User: The target is a type II toxin-antitoxin system death-on-curing family toxin from Candidatus Aenigmatarchaeota archaeon.

Target sequence: MKVVYLTIEEVVKIHEDMIKETGGHPGIISYGNLDFTVNQAKIPKNIERIATTLFYGILTSHPFIDGNKRTAISVLETFLEENDARLVAKNEELWNIVHIVSEGKLKFEEVVKWIKEVVKW

Starting minibinder: NELVDKIVEFMIKADSEEADKALKALMKSLKTYEDFKKAYDFLKAKVDAVEAAGDKVKELADRALQKLSIKALLFQIP

All structures here, and all verdicts on whether binding rises, falls or holds, are computed rather than measured.

Is binding gained or reduced on changing the binder's glutamine 66 to isoleucine, lysine 67 to histidine and leucine 74 to tyrosine?

Expert: Predicted binding is greatly reduced. All three sit on helix 4. Originally, Gln66 hydrogen-bonds to the target's Ala89 backbone, Lys67 forms a salt bridge with target Glu81, and Leu74 rests against target Arg70 and Ile73. The variant cannot be placed reliably, so lost charge pairing and crowding by tyrosine are only possible causes. The starting sequence remains the working design.

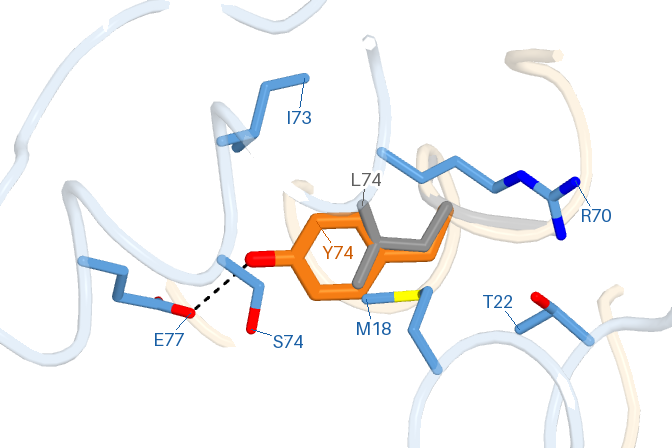
Leucine 74 to tyrosine, with the old side chain gray, the new one orange and target residues, including Arg70 and Ile73, blue. The close-ups each come from a single predicted structure, whose polar contacts are dashed; the text counts only contacts that most of the models share.

User: Which way does binding move with glutamine 66 to leucine, serine 69 to alanine and proline 78 to glutamine?

Expert: Sharply downward, in the prediction. Alanine lacks the hydroxyl that Ser69 offers target Asn91, and the terminal Pro78 no longer supplies a ring to lie against target Trp95. Either loss could matter, but no dependable complex emerges and no replacement can be singled out.

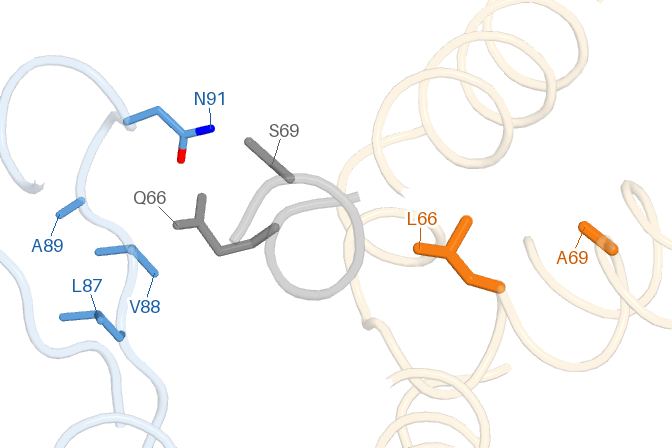
Glutamine 66 to leucine and serine 69 to alanine, overlaid on the earlier pose near target Val88, Ala89 and Asn91.

User: Is changing phenylalanine 75 to leucine, glutamine 76 to isoleucine and isoleucine 77 to alanine deleterious, neutral or advantageous?

Expert: It is predicted to be strongly deleterious. In the working design, Phe75 covers target Glu21 and Thr22, Gln76 grazes target Trp95, and Ile77 nestles among target Lys69, Arg70 and Trp95. Smaller side chains at 75 and 77 probably bury less surface, though the variant's placement is uncertain.

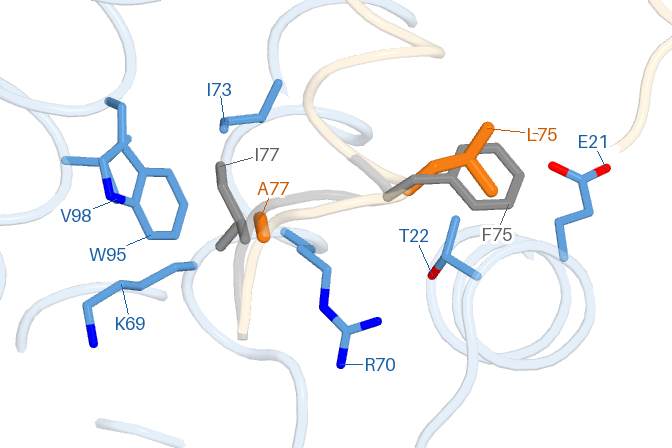
Isoleucine 77 to alanine and phenylalanine 75 to leucine, with target Glu21, Thr22, Arg70 and Trp95.

User: How do tyrosine 33 to glutamate and aspartate 55 to valine alter recognition of the target?

Expert: Predicted recognition improves, and this becomes the working design. Neither position 33, in helix 3, nor position 55, in a loop, keeps contact with the target before or after, so the contacts do not explain the gain.

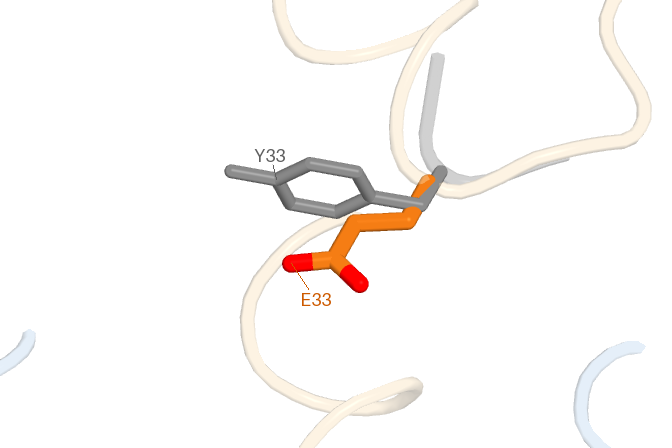
Tyrosine 33 to glutamate, with no target residue near enough to draw.

User: Evaluate the effect of glutamine 66 to methionine on affinity.

Expert: There is no discernible effect on predicted affinity, so Gln66 stays. Methionine gives up the hydrogen bond to the target's Ala89 backbone but lies against both Val88 and Ala89, while binder Ile70 gains contact with target Leu87. Nonpolar packing may offset the lost bond.

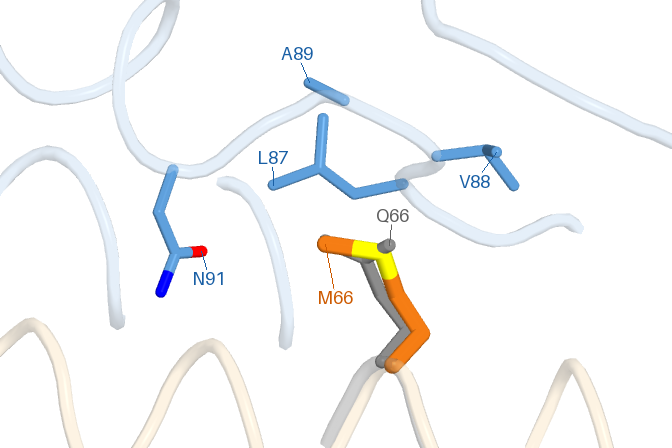
Glutamine 66 to methionine, beside target Leu87, Val88 and Ala89.

User: Does a variant with aspartate 62 to glutamate, glutamine 66 to methionine and isoleucine 77 to leucine outperform the working design?

Expert: Yes, it is predicted to bind better, and all three are carried forward. On helix 4, Asp62 hardly reaches target Arg86, whereas Glu62, one carbon longer, forms salt bridges with target Arg86 and Lys120 and touches Val88. Met66 again lies on target Val88 and Ala89. Leu77 keeps the backbone hydrogen bond to target Arg70 and reaches target Val98. The new charge pairs are a plausible source of the gain, but Glu62 is not tested alone.

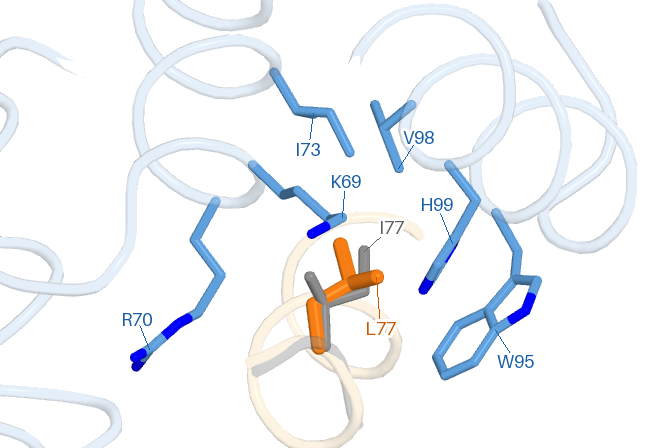
Isoleucine 77 to leucine, among target Arg70, Trp95 and Val98.

User: Is binding gained or reduced with phenylalanine 75 to histidine, leucine 77 to isoleucine and proline 78 to glutamine?

Expert: Neither; predicted binding is about the same, and the working design stands. Histidine's ring covers target Glu21 and Thr22 as phenylalanine's does. Positions 77 and 78 lose their backbone hydrogen bonds to target Arg70, but Ile77 still fits against that residue and binder Gln76 settles onto target Trp95, perhaps compensating.

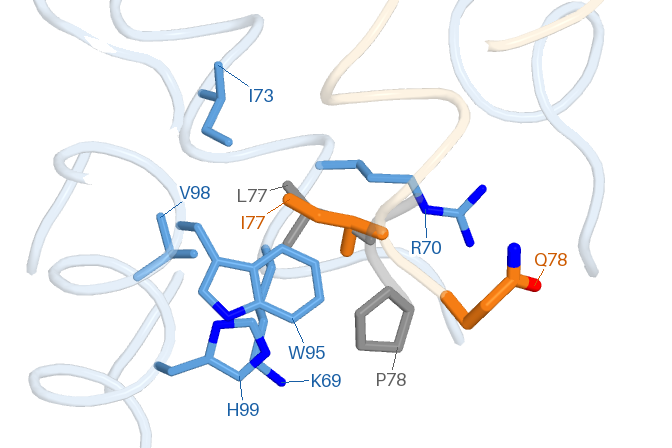
Leucine 77 to isoleucine and proline 78 to glutamine, with target Lys69, Arg70 and Trp95.

User: For glutamate 59 to aspartate, indicate the direction of any change in binding.

Expert: No shift is predicted, and Glu59 stays. Either acid at this helix 4 position only brushes target Arg86. Binder Lys67 gains a salt bridge to target Glu77, without evident benefit.

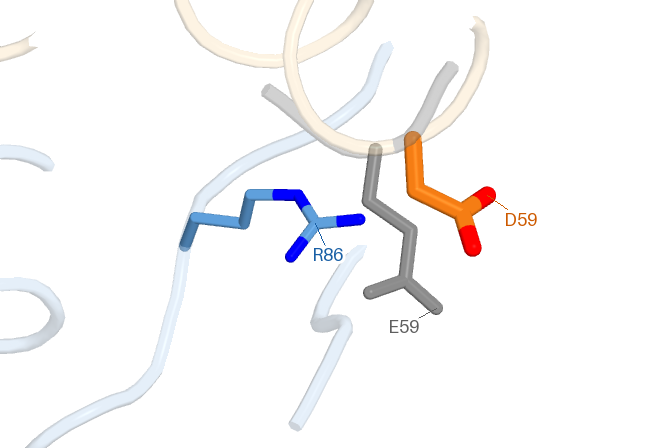
Glutamate 59 to aspartate, near target Arg86.

User: Is alanine 72 to isoleucine deleterious, neutral or advantageous?

Expert: It is predicted to be advantageous, and Ile72 joins the working design. Ala72, on helix 4, has no lasting target contact, and isoleucine only skims target Asn91. Elsewhere, binder Pro78 leaves target Lys69, and binder Arg63 nears the like-charged target Arg86. These contacts do not account for the improvement.

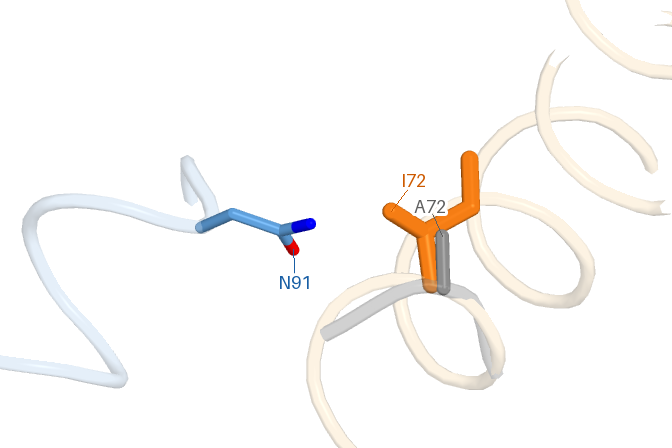
Alanine 72 to isoleucine, near target Asn91.

User: How do leucine 74 to arginine and leucine 77 to glutamate alter recognition?

Expert: Modelled recognition worsens greatly. Leu74 normally lies against target Arg70 and Ile73, and Leu77 against target Lys69, Arg70, Trp95 and Val98. The variant has no trustworthy bound arrangement. A likely reason is that these sites suit nonpolar side chains, since burying a charge means stripping away its water.

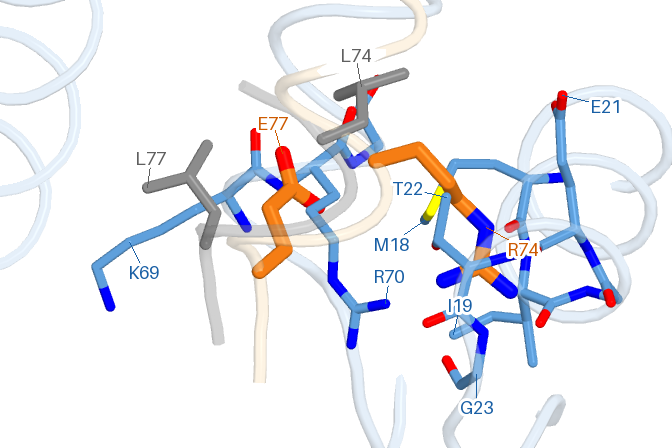
Leucine 77 to glutamate and leucine 74 to arginine, overlaid on the earlier pose near target Thr22, Lys69 and Arg70.

User: Evaluate the effect on affinity of lysine 67 to tryptophan, leucine 74 to isoleucine and phenylalanine 75 to histidine.

Expert: Computed affinity falls steeply. Trp67 hydrogen-bonds to target Glu81 but cannot pair charges with it. Ile74 touches target Thr22 instead of Ile73, and binder Leu77 loses its backbone bond to target Arg70. A new salt bridge from binder Arg63 to target Glu81 does not rescue the variant. His75 keeps the old contacts and appeared in a neutral variant, so suspicion falls more on the other two.

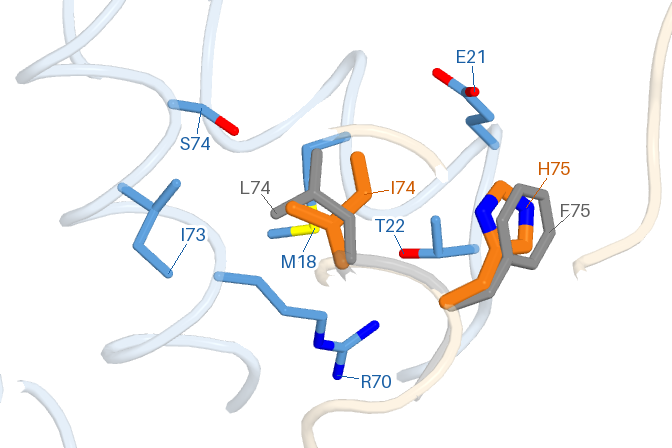
Leucine 74 to isoleucine and phenylalanine 75 to histidine, with target Glu21, Thr22, Arg70 and Ile73.

User: Does a variant with leucine 77 to serine and proline 78 to isoleucine outperform the working design?

Expert: No, predicted performance is on par, and it is not adopted. Ser77 lets go of the target, but Ile78 takes up much of leucine's place, against target Lys69, Arg70 and Trp95, and also reaches His99. This patch seems able to accept a hydrophobic side chain from either position of the binder's tail.

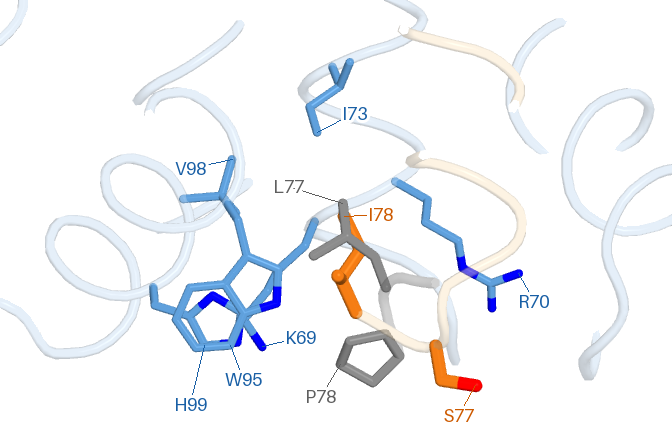
Proline 78 to isoleucine and leucine 77 to serine, with target Lys69, Arg70, Trp95 and His99.

User: Is binding gained or reduced with isoleucine 70 to arginine and proline 78 to glutamine?

Expert: Reduced, by prediction. Ile70, on helix 4, simply rests on target Glu77. Arginine adds a salt bridge there, plus hydrogen bonds to target Asn91 and the backbone of Leu87 and Ala89. However, binder Glu62 loses both salt bridges, and Gln78 lacks proline's backbone bond to target Arg70. The new polar contacts may not repay those losses.

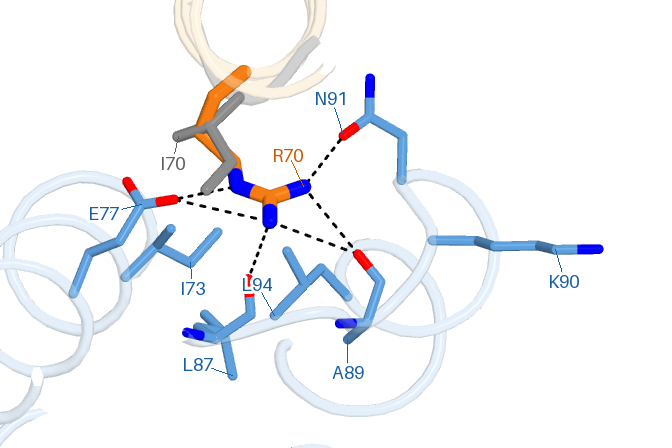
Isoleucine 70 to arginine, among target Glu77, Leu87, Ala89 and Asn91.

User: Which way does binding move with glutamate 59 to aspartate in the present working design?

Expert: Neither way appreciably, as computed, so Glu59 stays. It now forms a salt bridge with target Arg86, which the shorter aspartate scarcely reaches. That bridge appears dispensable, possibly because binder Glu62 also pairs with this arginine.

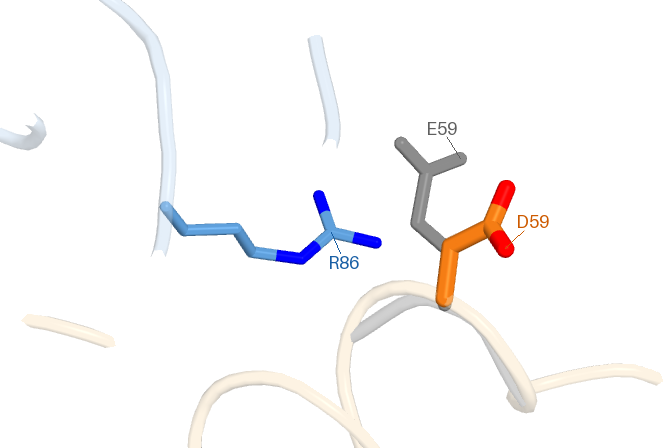
Glutamate 59 to aspartate, beside target Arg86.

User: Is proline 78 to isoleucine deleterious, neutral or advantageous?

Expert: It is predicted to be neutral, and Pro78 is kept. Proline's backbone bond to target Arg70 gives way to glancing contact with target Thr22 and Arg70. With binder Leu77 already covering target Trp95, a second hydrophobic side chain presumably has little to add.

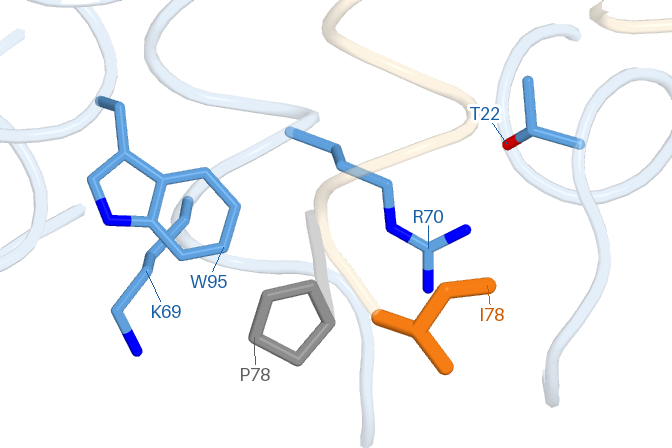
Proline 78 to isoleucine, with target Thr22, Arg70 and Trp95.

User: How do methionine 66 to leucine and lysine 67 to histidine alter recognition?

Expert: Predicted recognition worsens. Leu66 keeps contact with target Val88 but not Ala89, and His67 trades the salt bridge with target Glu81 for a hydrogen bond to target Glu77. Binder Ile70 picks up target Leu94, yet binder Glu62 loses both salt bridges. Weaker charge pairing may be responsible, though the two replacements cannot be separated.

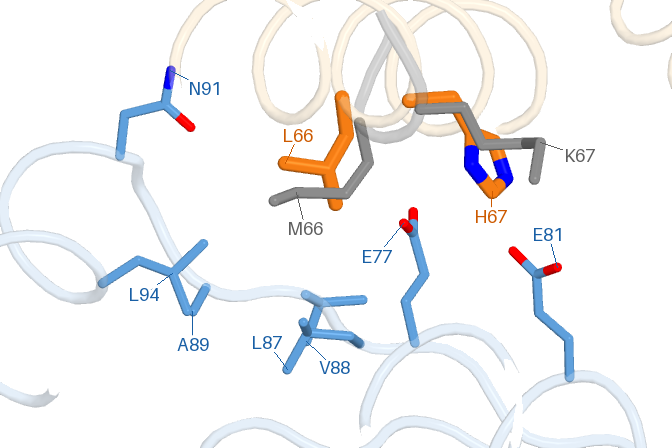
Methionine 66 to leucine and lysine 67 to histidine, with target Glu77, Glu81, Val88 and Ala89.

User: Evaluate the effect of leucine 77 to asparagine on affinity.

Expert: Affinity is expected to decrease. Asn77 retains the backbone bond to target Arg70 and both touches and hydrogen-bonds to target Trp95, but loses leucine's packing against target Lys69, Arg70 and Val98. Binder Pro78 also loses its backbone bond. As the two side chains are similar in size, nonpolar character is probably what counts.

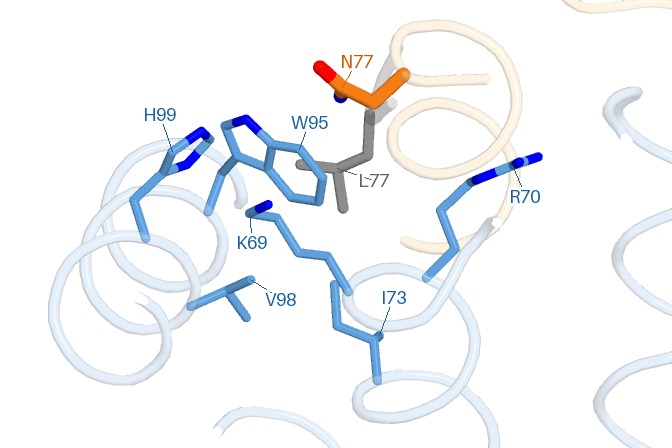
Leucine 77 to asparagine, among target Lys69, Arg70, Trp95 and Val98.

User: Which design is best overall, and what does this target want from a binder?

Expert: The best is the working design carrying Glu33, Val55, Glu62, Met66, Ile72 and Leu77: NELVDKIVEFMIKADSEEADKALKALMKSLKTEEDFKKAYDFLKAKVDAVEAAGVKVKELAERALMKLSIKILLFQLP

It is predicted to bind far better than the start, and its interface is modelled with confidence.

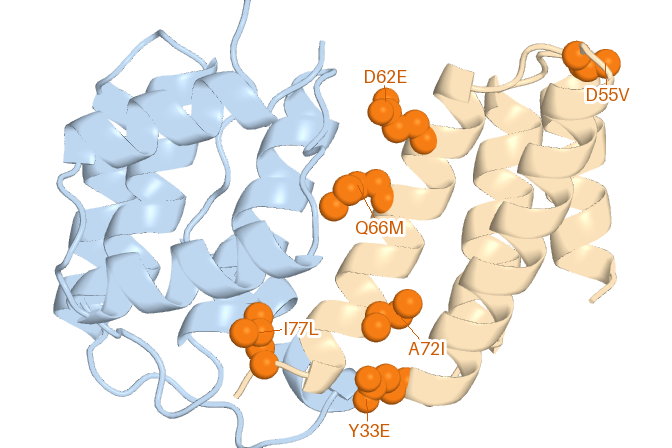
The whole final complex, with the target pale blue, the binder pale orange and side chains that differ from the start as orange spheres.

The predictions favor an interface carried by helix 4 and its tail, with a nonpolar core: Ile70 against target Glu77, Leu73 against target Leu94 and Trp95, and Leu74 against target Arg70 and Ile73. The tail should cover target Trp95 with leucine or isoleucine at 77, or alternatively isoleucine at 78. A ring at 75 suits target Glu21 and Thr22, and methionine or glutamine serves at 66.

Around that core they favor complementary polar partners: Glu62 for target Arg86 and Lys120, Lys67 for target Glu81, Lys71 for target Glu21, and Ser69 for target Asn91. Positions 59 and 78 are more forgiving. Ile72 and the pair Glu33 and Val55 help for reasons the contacts leave open.

The predictions argue against a polar residue at 77 with no hydrophobic neighbor to stand in. Every variant that removes Lys67, replaces Leu74 or puts a charge in the core also fares worse, although each carries other replacements too.